Editing a minibinder against a Pedobacter response regulator

The target is a response regulator from Pedobacter, or possibly one domain of it. The binder is a helical protein of 90 residues.

Target sequence: MGKKILAIDDDIDILSIFQLVLEEDGFEVITSQIGISPEALSLMLPDLILLDINIDGFPKSGVDICTEYKMHKAVEHVPVLLVSSEHNLEMLAASCKANGFLSKPFNITELTNKVKEFVSSEIN

Starting binder sequence: PSEEEIKEIREYMKEVIEEFEDEARRAVEEKGKEGAKREVKALIYQFVMAMKEFVEEVAEELPEEVGEFAIEEKRKLVAEAFDLAKELMQ

A model of the two together, with the target as the first chain:
């Protein structure tokens, strides 16, 4: 699988885990400790976005970022998976039209299965 | 005072990474590199989360200079753990 995953999380250790785990599964992983504008995203066009909700030092939450992506025609089709420790994660994901969610802490099997579900299962 | 606590924290964190290293190597010895990949990934994640939680507790409960030491030590040990995990999975 030559699929490209963008991971946005202010925690460098979490980003490193995403890289180690997912690159070993054959994905290309691009990381950012801050949010990415829809314009910049349109030049990257990843196959999946792993998006944290609370991004220290950035003025927008992942909920705001996801909403912005889903309203931007050039990138609205890119699947977004919210990865967060928020109590209301399922409701927050629905509110911004995220394609799914994964609670922190997660296990590696859960992460891997969720990612493959969204990258491999673009079934209408 | 701070020197003594820093020494104790260093020793504890060394034990934690050594346990990770031993478990990861044992997984590979028992299952081979391909068979152990999922376990090695789980072990490195558990190690990183344990270190993060420990350092947060230290920074909250102990003097600032002790917390700063723990943060820097975690960065070094996490890098070492990732290097080993990559080596074991290659």
């Amino acid at each position: 699988m030559g699929k490209k995953i963008l991971a946005i999380d202010d925690d460098i250790d979490i980003l490193s885990i995403f890289q180690l785990v997912l690159e070993e599964d054959g994905f290309e992983v691009i990381t950012s400790q801050i949010g990415i504008s829809p314009e910049a995203l349109s030049l990257m066009l990843p196959d999946l976005i792993l998006l944290d909700i609370n991004i220290d030092g950035f003025p927008k939450s992942g909920v705001d970022i996801c909403t912005e992506y889903k309203m931007h025609k050039a990138v609205e089709h890119v699947p977004v998976l919210l990865v967060s420790s928020e109590h209301n994660l399922e409701m927050l994901a629905a509110s911004c039209k995220a394609n799914g969610f994964l609670s922190k802490p997660f296990n590696i099997t859960e992460l891997t299965n969720k990612v493959k579900e969204f990258v491999s299962s673009e079934i209408n | 005072p701070s020197e003594e606590e820093i020494k104790e924290i260093r020793e504890y964190m060394k034990e934690v990474i050594e346990e990770f290293e031993d478990e990861a190597r044992r997984a590979v010895e028992e299952k081979g590199k391909e068979g152990a990949k999922r376990e090695v990934k789980a072990l490195i994640y558990q190690f990183v989360m344990a270190m993060k939680e420990f350092v947060e507790e230290v920074a909250e409960e102990l003097p600032e200079e002790v917390g700063e030491f723990a943060i820097e030590e975690k960065r070094k040990l996490v890098a070492e753990a990732f290097d080993l995990a990559k080596e074991l999975m290659q």

The site centres on a target helix carrying hydrophobic Ile14, Ile17, Leu20 and Val21, with acidic Asp11 and Asp13 toward one end and Glu24 and Asp25 toward the other. Alongside, a loop running from Lys104 to Asn107 leads into Ile108. The binder faces this surface with its second and third helices.

Every structure here is a model, and every verdict on binding is predicted from the modelled interface rather than measured. Each design makes one edit to the parent sequence, meaning the best so far, and is compared with it.

Design 1. Binder Lys41, in the second helix, is changed to Asp. The lysine lies against target Val21, Glu24 and Ile108 and forms salt bridges with Glu24 and Asp25. The edit is predicted to impair binding severely, and the model cannot place the binder reliably. Aspartate is probably too short to cover the hydrophobic residues, and it brings negative charge to an acidic patch.

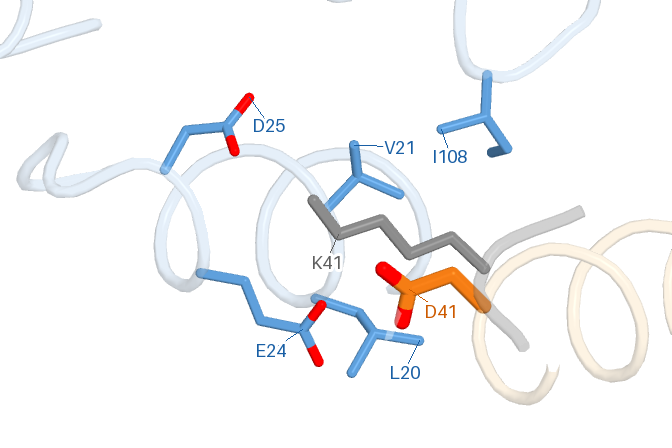
Lys41 to Asp near target Val21, Glu24, Asp25 and Ile108, with the old side chain in gray, the new one in orange and target residues in blue. Each close-up shows one of several predicted models, with close polar atoms joined by dashes; some don't hold up in repeat predictions, and the text doesn't count them.

Design 2. Further along the same helix, binder Lys52 becomes Glu. The lysine rests on target Asp11 and pairs with its charge. The modelled interaction gets weaker. Glu52 sits near the like charges of Asp11 and Asp13, and binder Val48 loses contact with Asp13. Giving up the salt bridge is the likely cost.

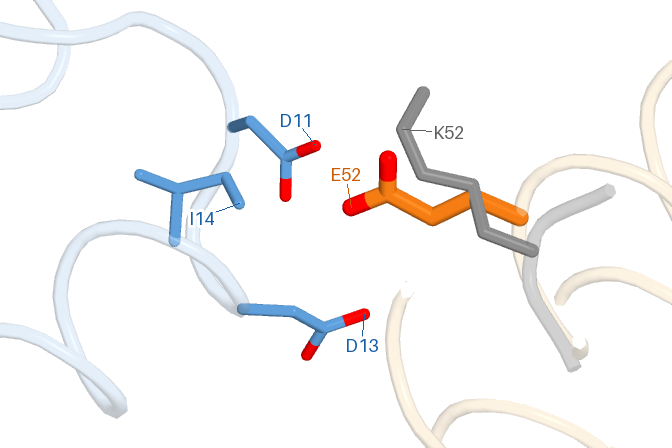
Lys52 to Glu, with target Asp11, Asp13 and Ile14.

Design 3. The edit is binder Val48 to Glu, at a second-helix position that touches target Asp13. This design comes out far behind in the prediction, with no dependable bound arrangement. A carboxylate here would plausibly be repelled by Asp13 and poorly hydrated beside the target's isoleucines.

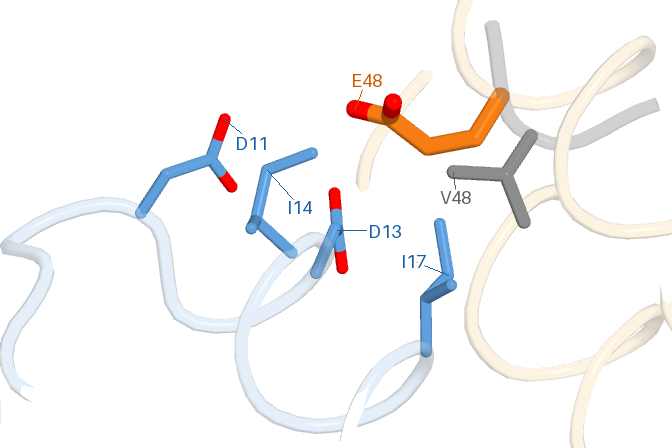
Val48 to Glu, with target Asp11, Asp13, Ile14 and Ile17.

Design 4. Binder Met89, at the end of the third helix, becomes Tyr. The methionine leans on target Leu20 and Glu24. The edit is predicted to diminish binding greatly. The binder's placement becomes uncertain, so contacts offer no explanation, though tyrosine's polar hydroxyl may be hard to accommodate here.

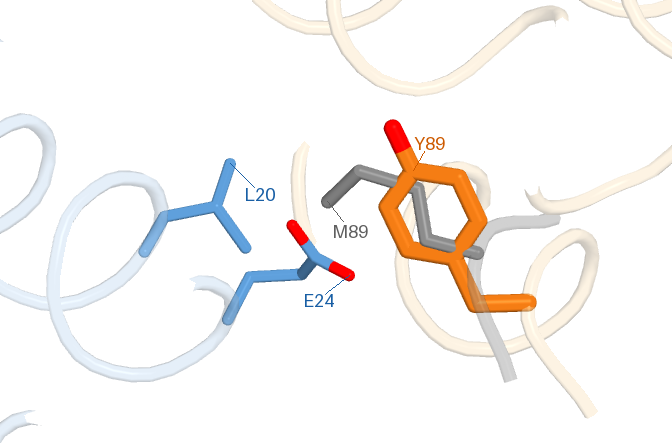
Met89 to Tyr, with the variant laid onto the earlier design's pose beside target Leu20 and Glu24.

Design 5. Binder Ala85, in the third helix, only grazes target Leu20 and is changed to Thr. The modelled interaction gets much weaker. Thr85 does press against Leu20, but binder Ile44 loses Ile17 and Leu20, and Lys41 loses its salt bridge to Glu24. The extra bulk seems to push neighbouring side chains off the target, so a local gain can be an overall loss.

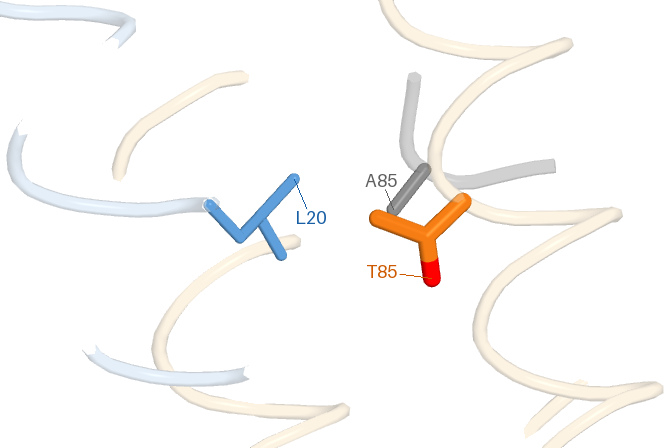
Ala85 to Thr, with target Leu20.

Design 6. Binder Phe82 to Ile replaces a third-helix ring that spans target Ser16, Ile17 and Leu20. Predicted binding is essentially unchanged, and the parent sequence stays. Ile82 reaches only Ser16, which suggests that the ring's hydrophobic contacts matter less than their extent implies.

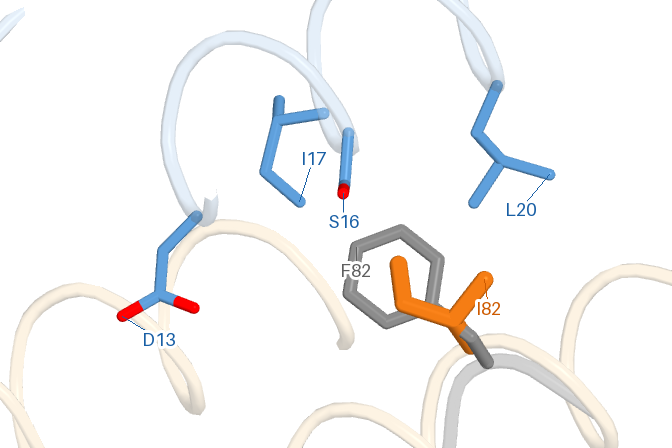
Phe82 to Ile, with target Ser16, Ile17 and Leu20.

Design 7. Binder Ala85, with its light touch on target Leu20, now becomes Ile. The design is predicted to bind far more weakly, and no trustworthy pose emerges. Like threonine, isoleucine branches close to the backbone, which is awkward in a helix and probably crowds this spot.

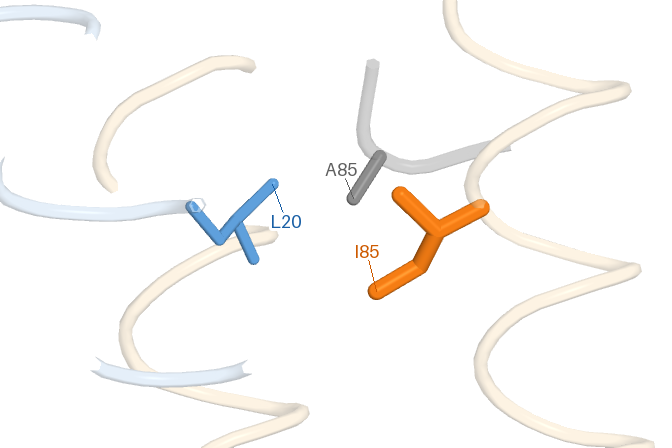
Ala85 to Ile, with target Leu20.

Design 8. Binder Tyr45 to Phe removes a hydroxyl from the second helix. The tyrosine nestles against target Ile17, Phe106 and Ile108 and hydrogen-bonds to the backbone of Phe106. The edit is predicted to impair binding severely, leaving the model unsure where the binder sits. Since the ring is retained, the hydrogen bond is probably what is missed.

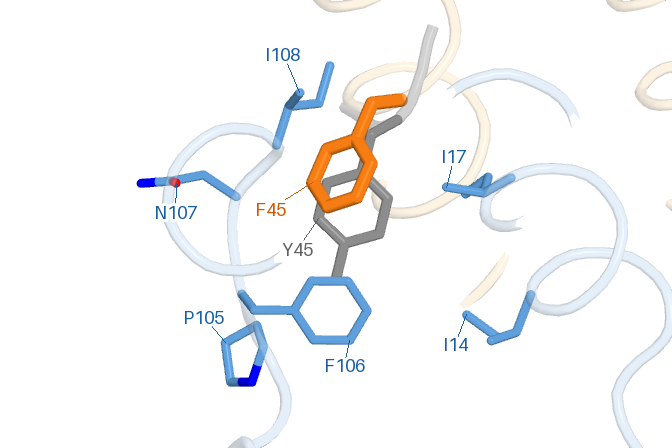
Tyr45 to Phe, with target Ile17, Phe106 and Ile108.

Design 9. Binder Lys86, which lies across target Leu20 from the third helix, is changed to Ala. This design falls far behind in the prediction and has no reliable pose. Lysine's hydrocarbon stem may shield Leu20, and its charge may suit the acidic target, though such a modest contact hardly explains so large a loss.

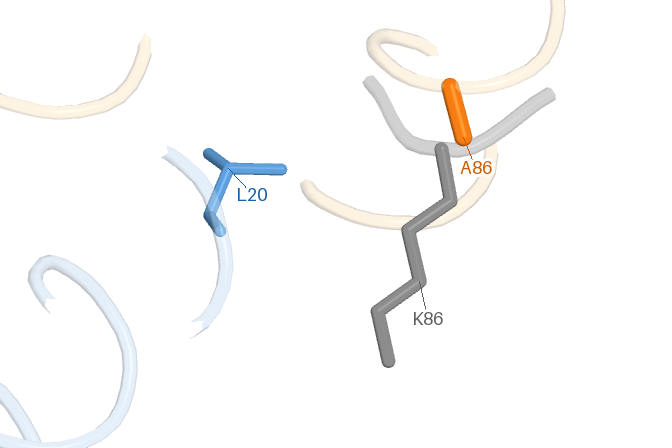
Lys86 to Ala, with target Leu20.

Design 10. Binder Met89, resting on target Leu20 and Glu24, becomes Phe. The modelled interaction holds about level, and the edit is not kept. Phe89 touches the same residues, while binder Ile44 slips off Ile17. A ring evidently fits, which points to the hydroxyl as the trouble with tyrosine in design 4.

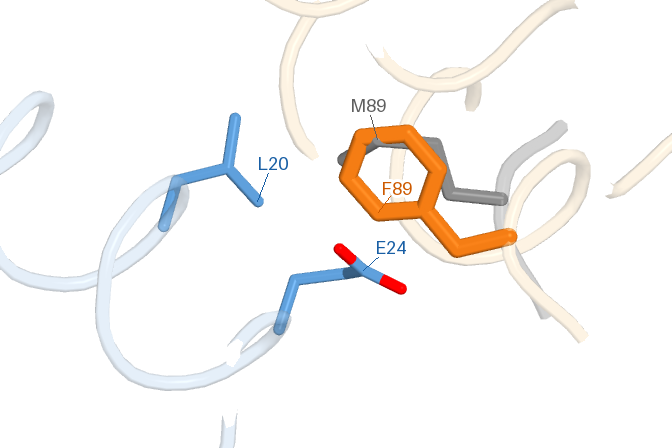
Met89 to Phe, with target Leu20 and Glu24.

Design 11. Binder Ala42, in the second helix, just brushes target Ile108 and is changed to Gln. The edit is predicted to boost binding greatly, and this design becomes the parent sequence. Gln42 lies against Ile108 and hydrogen-bonds to its backbone. Elsewhere, binder Val78 gains contact with Asp13, while Ile44 loses Leu20 and Met49 loses Ile14. Glutamine probably succeeds because it is long enough to bring an amide to a backbone group that alanine cannot engage.

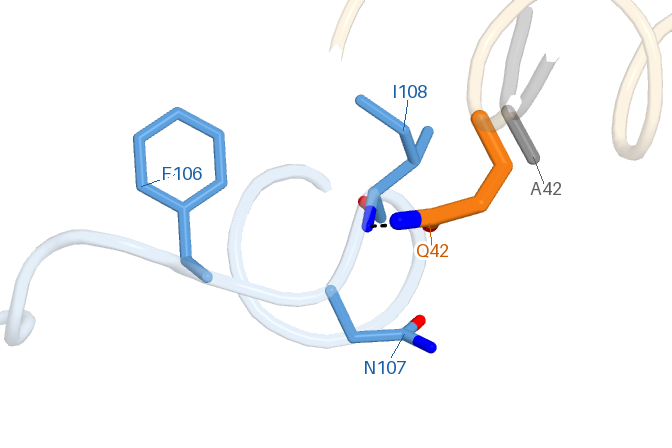
Ala42 to Gln, with target Phe106, Asn107 and Ile108.

Design 12. Binder Val78, in the third helix and now touching target Asp13, becomes Asn. The prediction shows no real change, so valine stays. Asn78 keeps the contact and adds a hydrogen bond to Asp13. That bond may merely replace ones both groups would otherwise make with water.

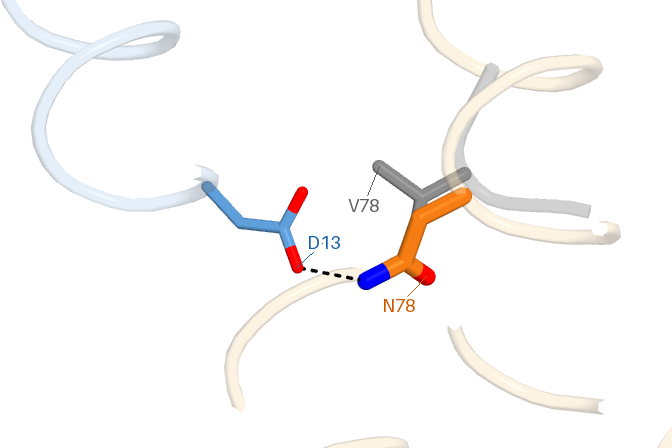
Val78 to Asn, with target Asp13.

Design 13. Binder Lys41 is changed to Tyr. The lysine still covers target Val21, Glu24 and Ile108, with salt bridges to Glu24 and Asp25. This design is predicted to bind more weakly. Tyr41 keeps the packing, adds Leu20 and hydrogen-bonds to Glu24, but the salt bridges go. Binder Lys86 and Met89 both lose Leu20, Val48 loses Ile17, and Arg38 comes near the like charge of target Lys116. The rigid ring appears to fit at its neighbours' expense.

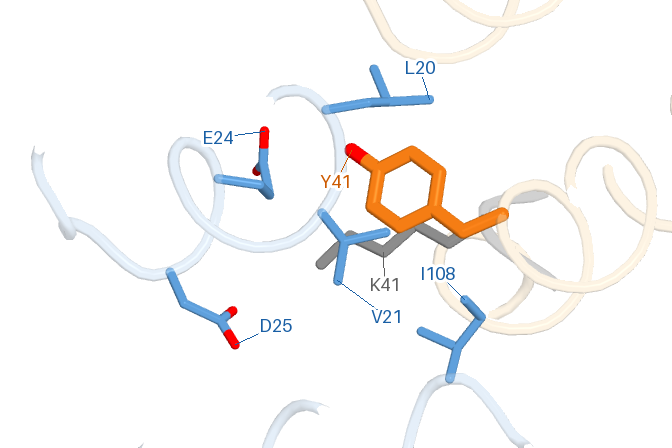
Lys41 to Tyr, with target Leu20, Val21, Glu24, Asp25 and Ile108.

Design 14. The edit is binder Tyr45 to Val. In the current parent sequence, the tyrosine touches target Ile17, Pro105, Phe106 and Ile108 and bonds to the Phe106 backbone. The modelled interaction gets much weaker. Val45 reaches only Ile17 and Ile108. Binder Met49 picks up Ile14, Pro105 and Phe106, but Gln42 loses its hydrogen bond, Lys41 loses Val21 and Ile44 loses Ile17. Together with design 8, this suggests that hydrophobic contact cannot replace tyrosine's bond to the loop.

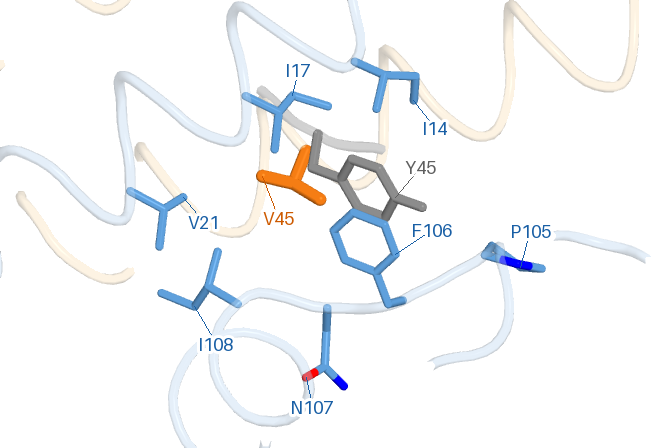
Tyr45 to Val, with target Ile17, Pro105, Phe106 and Ile108.

Design 15. Binder Ala85, at the fringe of target Leu20, becomes Asp. The design comes out behind in the prediction. Asp85 likewise only skims Leu20. Binder Lys41 gains Leu20 but loses Ile108 and its salt bridge to Asp25, and Ile44 loses Ile17. As with threonine, a side chain larger than alanine seems to unsettle the surrounding packing.

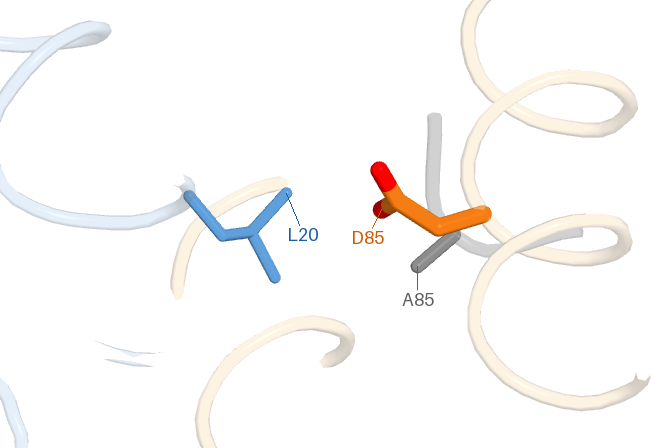
Ala85 to Asp, with target Leu20.

Design 16. Binder Lys52, salt-bridged to target Asp11, is changed to Phe. The edit is predicted to diminish binding sharply. Phe52 scarcely reaches Asp11, and binder Lys41 loses its salt bridge to Asp25. Both replacements for Lys52 remove its positive charge, which is probably what this end of the site needs. The contacts do not explain why the loss is larger than with glutamate.

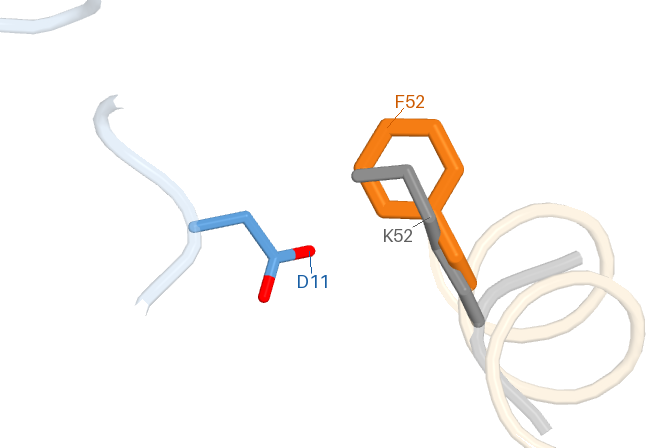
Lys52 to Phe, with target Asp11.

Design 17. Binder Lys41 to Met replaces the side chain that lies over target Val21, Glu24 and Ile108 and pairs with Glu24 and Asp25. The edit is predicted to improve binding and is carried forward. Met41 gives up the salt bridges but keeps the packing and extends it to Leu20. Set beside aspartate and tyrosine, this suggests that the position rewards a long, flexible, hydrophobic side chain more than a charge.

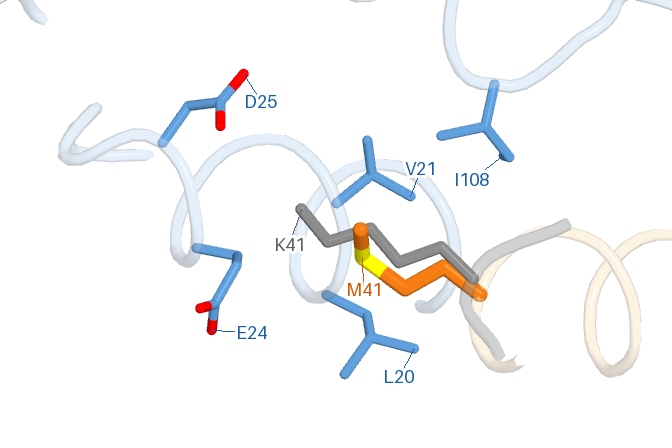
Lys41 to Met, with target Leu20, Val21, Glu24, Asp25 and Ile108.

Design 17 is the best overall, carrying Ala42 to Gln and Lys41 to Met. It is predicted to bind far more tightly than the starting binder, and its interface is modelled with confidence.

Final binder sequence: PSEEEIKEIREYMKEVIEEFEDEARRAVEEKGKEGAKREVMQLIYQFVMAMKEFVEEVAEELPEEVGEFAIEEKRKLVAEAFDLAKELMQ

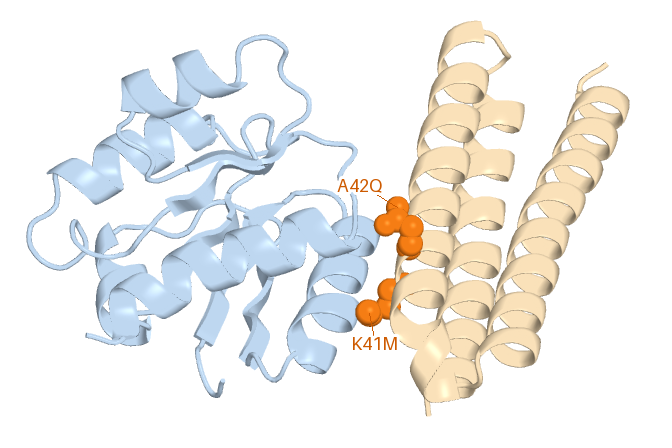
The whole final complex, with the target in pale blue, the binder in pale orange and the side chains that differ from the start as orange spheres.

The predictions favor a binder that covers the target's hydrophobic strip and hydrogen-bonds to the backbone beside it. Binder Tyr45 and Gln42 supply those bonds, to target Phe106 and Ile108 respectively. Binder position 41 does best with flexible methionine over target Leu20, Val21 and Ile108. Around Leu20, the predictions favor keeping binder Lys86, a small alanine at 85, and a nonpolar methionine or phenylalanine at 89. Binder positions 78 and 82 are more forgiving, accepting asparagine and isoleucine respectively with little predicted change.

At the acidic ends of the site, the predictions favor positive charge, most clearly binder Lys52 against target Asp11. Binder Lys74 and Lys37 also pair with target Asp13 and Glu24, though neither is tested by an edit. The things to avoid are acidic side chains at binder positions 41, 48 and 52, anything bulkier than alanine at 85, tyrosine at 41 or 89, and loss of the Tyr45 hydroxyl.